Shaping a minibinder for a BadM/Rrf2 family regulator

Y127, a tyrosine offering both an aromatic ring and a hydroxyl, stands out on a largely nonpolar helix of the target, a BadM/Rrf2 family transcriptional regulator from Acuticoccus. All structures and outcomes here are computed predictions, and none comes from an assay.

The target sequence: MLSMRFTDQTRYALRVLTYCAERHPNLVQVSAIAADTHLTEYTIYKLLKIATKEGIVASTRGRGGGIRLARDPHEITVGSVIRMFEPRFRECAPASLMRAQDARASDAEVRLDSALGAGIRAVLDTYDAITLIDLAGGEAHAGGDRDAKETGPSA

The 67-residue starting binder: MKRQEKVIKFLDDLEKILNQFFAKLERELEEFASSLEKNFKYVEKLFKKFFKEFRKETLKALKKFKR

Folding the sequences together gives this model.
Amino acid sequence: MLSMRFTDQTRYALRVLTYCAERHPNLVQVSAIAADTHLTEYTIYKLLKIATKEGIVASTRGRGGGIRLARDPHEITVGSVIRMFEPRFRECAPASLMRAQDARASDAEVRLDSALGAGIRAVLDTYDAITLIDLAGGEAHAGGDRDAKETGPSA
Amino acid sequence: MKRQEKVIKFLDDLEKILNQFFAKLERELEEFASSLEKNFKYVEKLFKKFFKEFRKETLKALKKFKR
């Protein structure tokens, strides 16, 4: 049976994107992400390269530059991040999950592959109920009436 | 740091839920192996039921995390 475990890449991506969501729409620096997450800058740059290609982060060059989410964090889901960062889901149609080679697959193998594909979609649909705002601990209001002046940035 | 610790725990909880349901599914399939070869309608019903339960448990964990 195929493993459905989170890869390290997916876990790291969710943690980095949560940091960005906490501070959205402000720019954050990679060094600050590294300090807070304890991930190397090399790892973070690799994740951000994918995230930029997928259109969920934007970077600003130069002095005072940084990273921020390019989409509303209420619309970025755990399921969507998994689809972006898990290689199996990027290249897979449901039929290819069997690893059965080919045109010789029996009728039973085709039906089992179809059922497994539907199950994977159901898992991803479930994770689509979890947003980056949920992970960040914020309320669902974009830009919000909630002022951060009350507590400051960290305890 | 403190948000990161909470997120790490939440992701661990999600992974536990996922692993528990895969372990259950694998056990159920092994127990029904001989009947599964002839009755894939039953296999489809099992998958649907298990992934419904997976969704329920995941959403319960999300509610707890958001409180």
């Amino acid at each position: 049976m195929l493993s459905m475990r989170f890869t390290d890449q997916t876990r790291y991506a969710l943690r980095v994107l949560t940091y960005c969501a906490e501070r959205h729409p402000n720019l954050v620096q990679v060094s600050a992400i590294a300090a807070d997450t304890h991930l190397t800058e090399y790892t973070i740059y690799k994740l951000l390269k994918i995230a930029t290609k997928e259109g969920i982060v934007a970077s600003t060059r130069g002095r005072g530059g940084g990273i921020r989410l390019a989409r509303d964090p209420h619309e970025i889901t755990v399921g969507s991040v998994i689809r972006m960062f898990e290689p199996r889901f990027r290249e897979c149609a449901p039929a290819s999950l069997m690893r059965a080679q080919d045109a010789r697959a029996s009728d039973a193998e085709v039906r089992l592959d179809s059922a497994l594909g539907a199950g994977i979609r159901a898992v991803l649909d479930t994770y689509d109920a979890i947003t980056l705002i949920d992970l960040a601990g914020g309320e669902a209001h974009a830009g919000g009436d909630r002022d951060a002046k009350e507590t400051g940035p960290s305890a | 740091m403190k948000r990161q610790e909470k997120v790490i725990k939440f992701l661990d909880d999600l992974e536990k839920i996922l692993n528990q349901f895969f372990a259950k599914l694998e056990r159920e399939l092994e127990e029904f192996a001989s009947s599964l070869e002839k009755n894939f309608k039953y296999v489809e019903k099992l998958f649907k039921k298990f992934f419904k339960e997976f969704r329920k448990e995941t959403l319960k964990a999300l509610k707890k995390f958001k409180r």

Each round mutates the template, meaning the best design so far.

The starting binder has no reliable placement on the target, so its loop residues E37 and R67 have no known partners. Is complex formation favoured or disfavoured by E37D/R67A? Strongly favoured, by prediction, and this becomes the template. A credible complex emerges, yet neither new residue keeps hold of the target, so the contacts do not explain the gain.

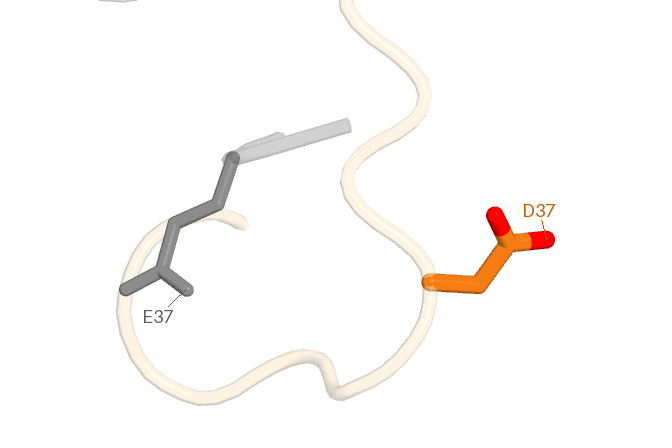
The site of E37D, with no target residue near enough to draw; close-ups show old side chains in gray, new ones in orange and target residues in blue. Dashes in these pictures mark polar contacts in a single prediction; the text counts only contacts that most of the models share.

In the binder's first helix, L18 rests against target M4 and V123; in its second, F65 lies on target L135. Would swapping the template for L18R/F65A improve our hit? No, a large predicted setback. The binder loses its defined placement. Both mutations disturb nonpolar contacts, and this round cannot separate their effects.

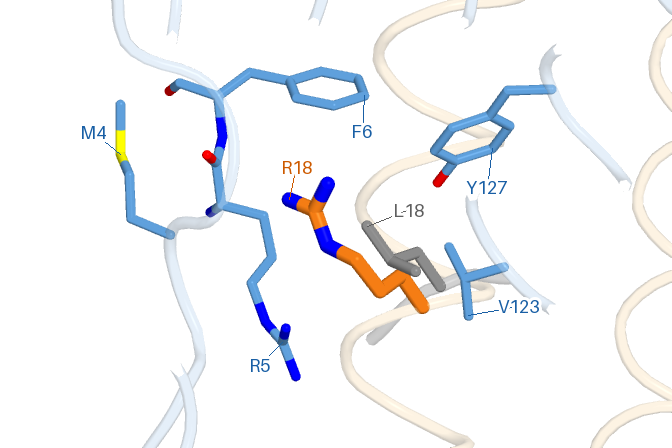
L18R beside target M4, R5, F6, V123 and Y127.

Binder D12 forms a salt bridge with target R11, while F51 covers target A118, G119 and A122. Is D12E/F51M a stronger binder? No, it is predicted to be far weaker, with no dependable docking position. Those small target residues may need a broad ring over them, though the longer acid could also be responsible.

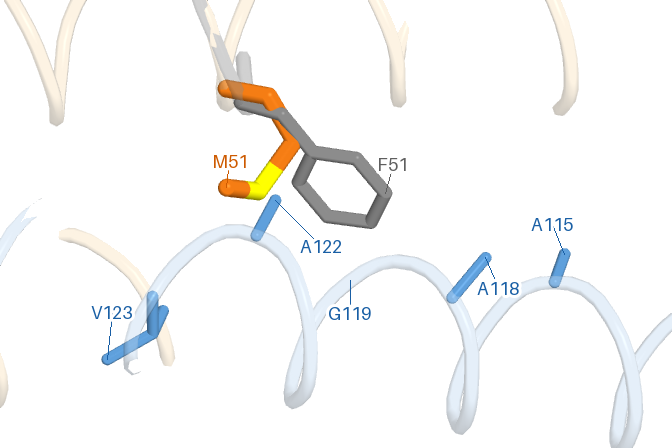
F51M with target A115, A118, G119, A122 and V123.

Binder N39, in a loop, has no lasting target contact, and F47, in the second helix, leans on target A115 and L116. Will N39D/F47V let the binder engage more strongly? Yes, in the model, and both mutations are kept. D39 stays free and V47 only grazes A115. Binder E26 gains target L2, while binder R3 loses a backbone hydrogen bond to target D134. Less bulk may let the helices settle differently, but neither mutation is tested alone.

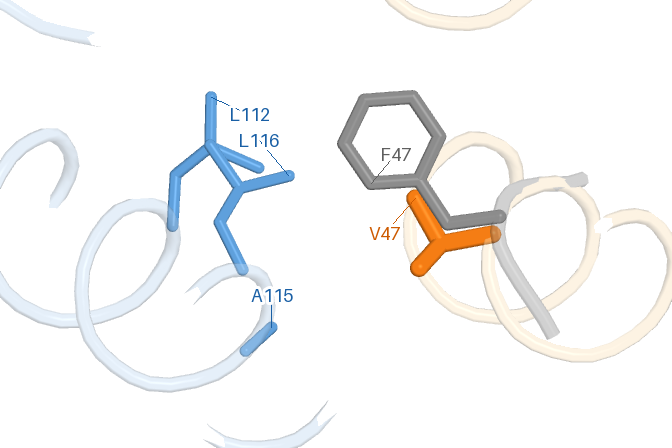
F47V near target L112, A115 and L116.

Binder F10 sits against target I130 and L135, and binder L18 against target M4, F6 and V123. Is binding preserved, improved or reduced following F10Y/L18I? Sharply reduced, the prediction says. Y10 keeps only L135, I18 trades F6 for Y127, and binder E26 leaves target L2. An added hydroxyl may suit this greasy patch poorly, or isoleucine's branching may fit awkwardly.

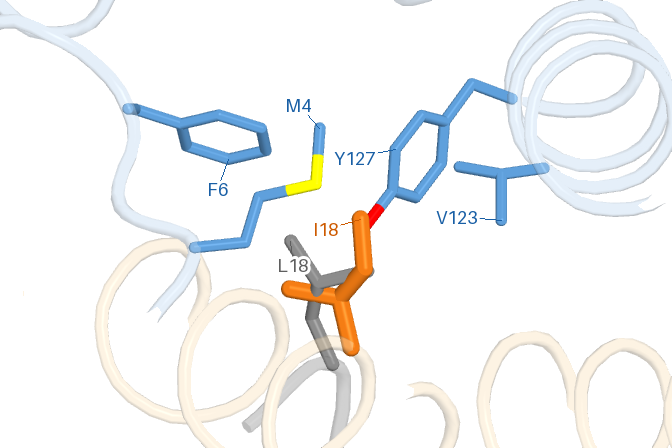
L18I among target M4, F6, V123 and Y127.

Binder L18 still meets target M4, F6 and V123, whereas E57, in the second helix, has no steady partner. Would ordering L18R/E57N give me a better binder? Yes, a better one by prediction, and it is the new template. R18 retains those contacts and adds hydrogen bonds to the target's M4 backbone and Y127; N57 stays unengaged. Binder F22 and F51 gain target G119 and A118 respectively, while binder L14 leaves target F6.

Arginine plausibly fits because its stem supplies nonpolar surface and its tip reaches polar atoms. That casts suspicion on F65A in the earlier L18R pairing, although the template has since changed.

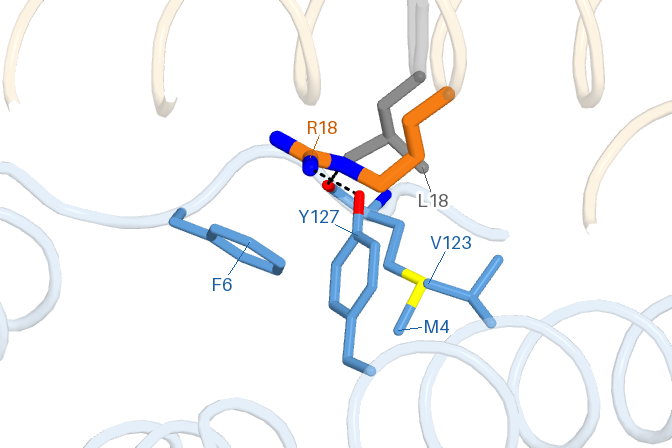
L18R with target M4, F6, V123 and Y127.

Binder E15 pairs with target R11, and V43, in the second helix, holds nothing steadily. Does E15D/V43F favour or disfavour the complex? Neither; predicted formation is about the same, so the template stays. D15 preserves the salt bridge. F43 reaches target L112 and A115 as binder L29 loses A115, perhaps just exchanging one contact for another.

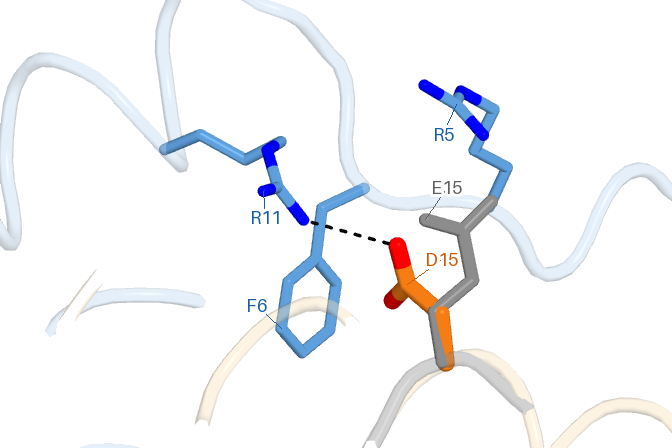
E15D near target R5, F6 and R11.

The binder's M1 brushes target D36, and its L29 lies against target L112 and A115. Would moving to M1F/L29F improve our hit? No, it computes as a lateral change and is set aside. F1 finds no stable partner and F29 keeps only A115, suggesting that this edge has little use for extra bulk.

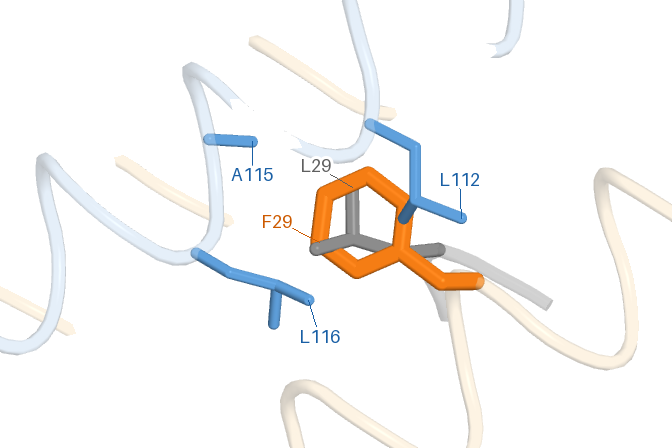
L29F beside target L112, A115 and L116.

Binder F22 nestles against target M4, G119, I120 and V123, and binder F54 against target V123, T126 and Y127. Does F22Y/F54Y bind more strongly? No, it is predicted to be weaker. Y22 gives up G119 and I120 and picks up target L2, while Y54 loses Y127. Binder R18 and T58 also lose their links to Y127, though binder L14 gains target I130. The hydroxyls probably disturb close nonpolar packing at one site or both.

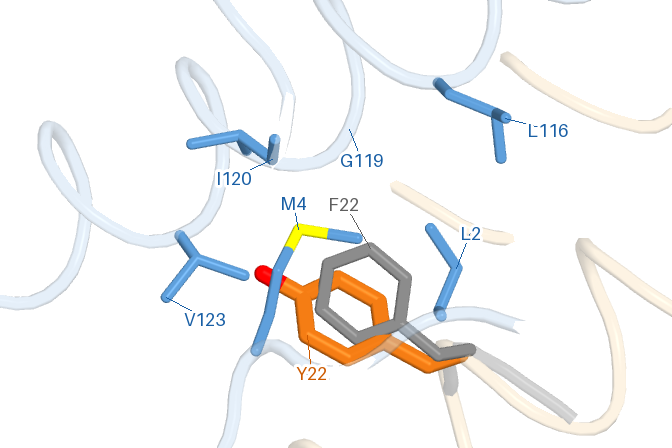
F22Y among target L2, M4, L116, G119, I120 and V123.

In the binder's second helix, L46 has no regular partner and R55 rests on target T126. Will L46K/R55H strengthen engagement? No, modelled binding is about as strong, and the template stands. K46 remains unpaired, H55 hydrogen bonds to T126, and binder F32 reaches target A108. Either polar side chain seems adequate at 55.

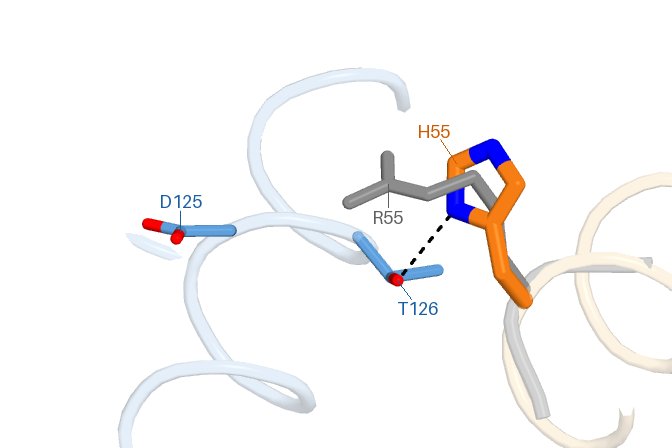
R55H next to target D125 and T126.

Binder D12 bridges to target R11, and F54 spans target V123, T126 and Y127. How does binding fare following D12H/F54P? It is greatly reduced in the prediction, and no trustworthy arrangement remains. Proline removes the ring and probably distorts the second helix, while histidine removes the negative charge facing R11. Either could be enough.

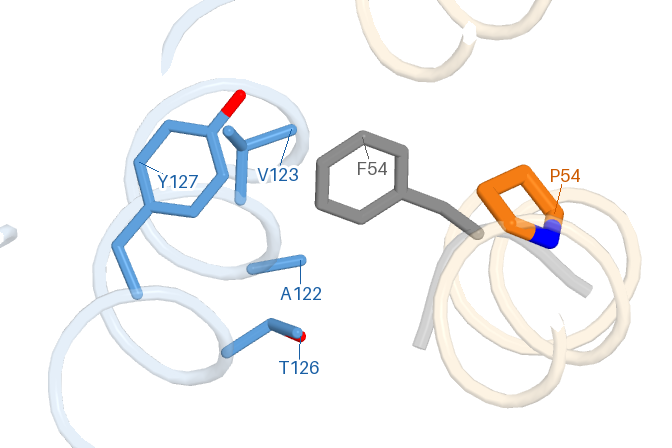
F54P with target A122, V123, T126 and Y127.

In the binder's first helix, E15 pairs with target R11 and N19 has no persistent contact. Would ordering E15D/N19D get me a better binder? No, an equivalent one is expected, so neither mutation is adopted. D15 holds R11 and D19 adds a salt bridge to target R5. Such a bridge may barely repay the cost of shedding water.

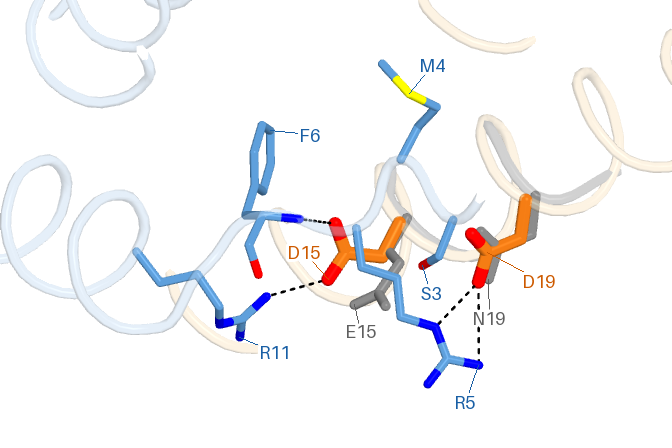
E15D/N19D near target S3, M4, R5, F6 and R11.

Binder E26 touches target M1, and binder L29 touches target L112 and A115. Is complex formation favoured by E26Q/L29M? The model finds it essentially unaffected, leaving the template in place. Q26 adds a hydrogen bond to the target's L2 backbone, M29 also reaches target R111, and binder L25 settles on target A115. These added contacts bring no evident benefit, suggesting a tolerant rim.

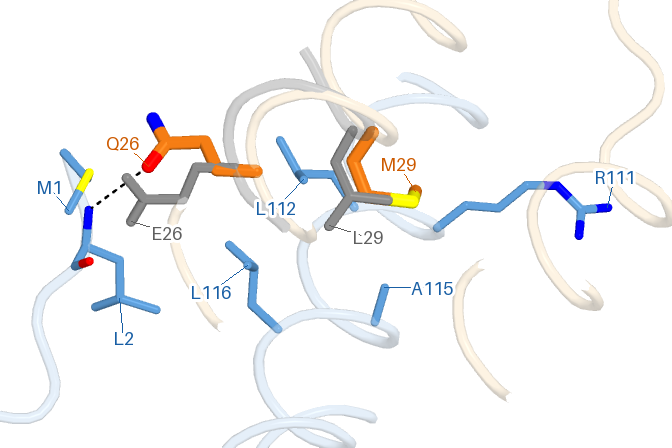
E26Q/L29M with target M1, L2, R111, L112, A115 and L116.

Binder L11 meets target L14, while binder A33 skims target L112. Would switching to L11Y/A33F improve our hit? No, a predicted setback. Y11 adds target V78 and L135 and a hydrogen bond to T18; F33 lies on target A108, R111 and L112. Binder R3 trades target A136 for a salt bridge with E22, and binder V7 gains target T18, but binder Q4 loses its hydrogen bonds to target R15. The added bulk may push the first helix out of position.

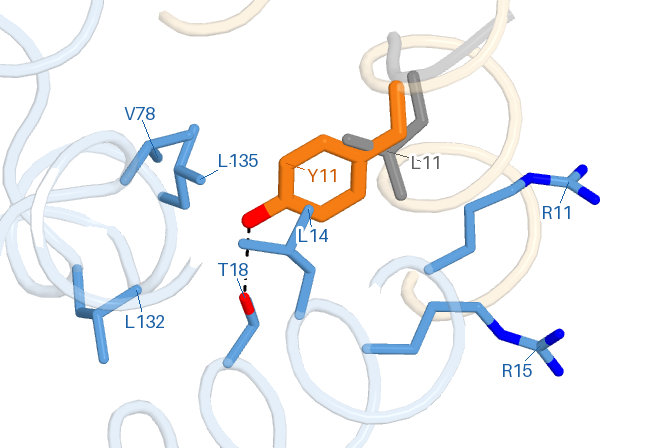
L11Y among target R11, L14, R15, T18, V78, L132 and L135.

Binder F22 contacts target M4, G119, I120 and V123, and L25 lightly meets target A115 and G119. Is F22D/L25M a stronger binder? No, weaker by prediction. D22 merely skirts target M4 and R5, and M25 target L116. New contacts form elsewhere, but binder R18 loses target F6 and V123, and binder L14 slips from target Y127 to I130. A short acid probably cannot replace a ring on this nonpolar surface.

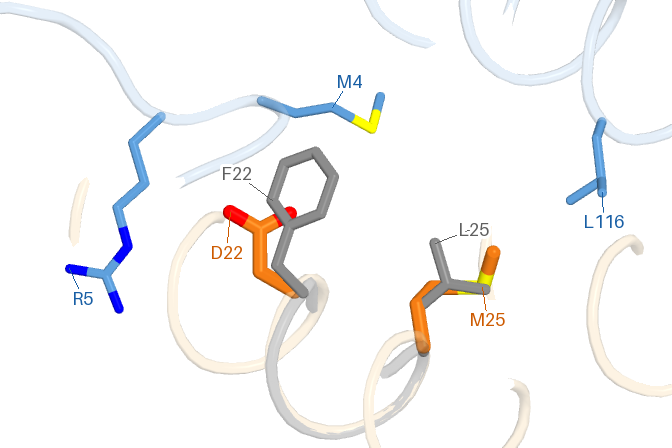
F22D/L25M near target M4, R5 and L116, with the old binder laid onto the new pose.

Binder I8 lies along target R15, and binder L14 against target Y127. Will I8A/L14T let the binder engage more strongly? No, less strongly in the model. A8 only just reaches target R11, and T14 hardly meets Y127. Binder F10, R18 and K66 lose packing against target I130, V123 and D134 respectively. Smaller side chains likely leave gaps that loosen neighbouring contacts.

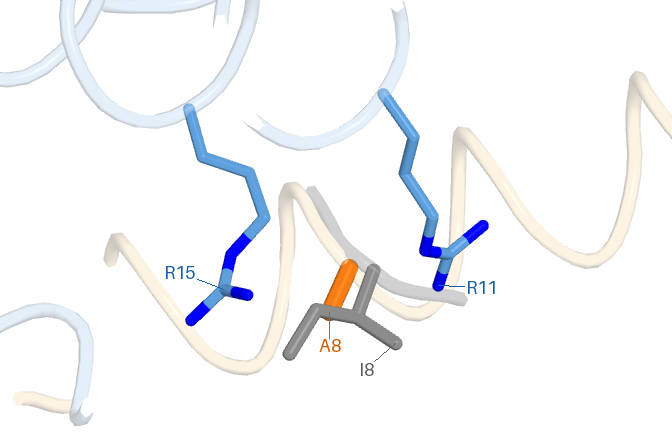
I8A beside target R11 and R15.

The best design overall carries L18R/E37D/N39D/F47V/E57N/R67A and is predicted to bind far better than the start, with a confidently modelled interface.

Its sequence: MKRQEKVIKFLDDLEKIRNQFFAKLERELEEFASSLDKDFKYVEKLVKKFFKEFRKNTLKALKKFKA

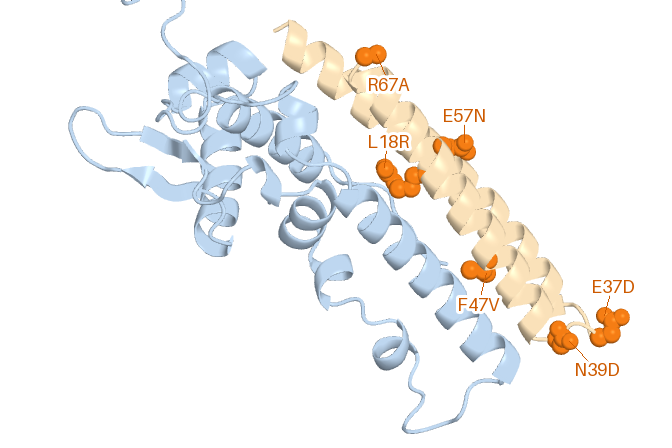
The whole final complex, with the target pale blue, the binder pale orange and side chains that differ from the start as orange spheres.

What does this target want from a binder? The predictions favor a nonpolar core over the target helix from A118 to Y127, supplied by binder F21, F22, F51, F54 and L14, with F10 and F65 on target L135 and I8 and L11 on target R15 and L14. They favor arginine at binder 18, bonding to the target's M4 backbone and Y127, and acids at 12 and 15 facing target R11. Aspartate or glutamate serves at 15, and 26, 29 and 55 tolerate the substitutions tried.

Because mutations come in pairs, individual blame is uncertain. Still, the predictions argue against adding hydroxyls or charge to the core rings, shrinking the nonpolar anchors, placing proline in the second helix, or adding bulk at 11 and 33 together. Extra contacts at the rim do not by themselves improve predicted binding.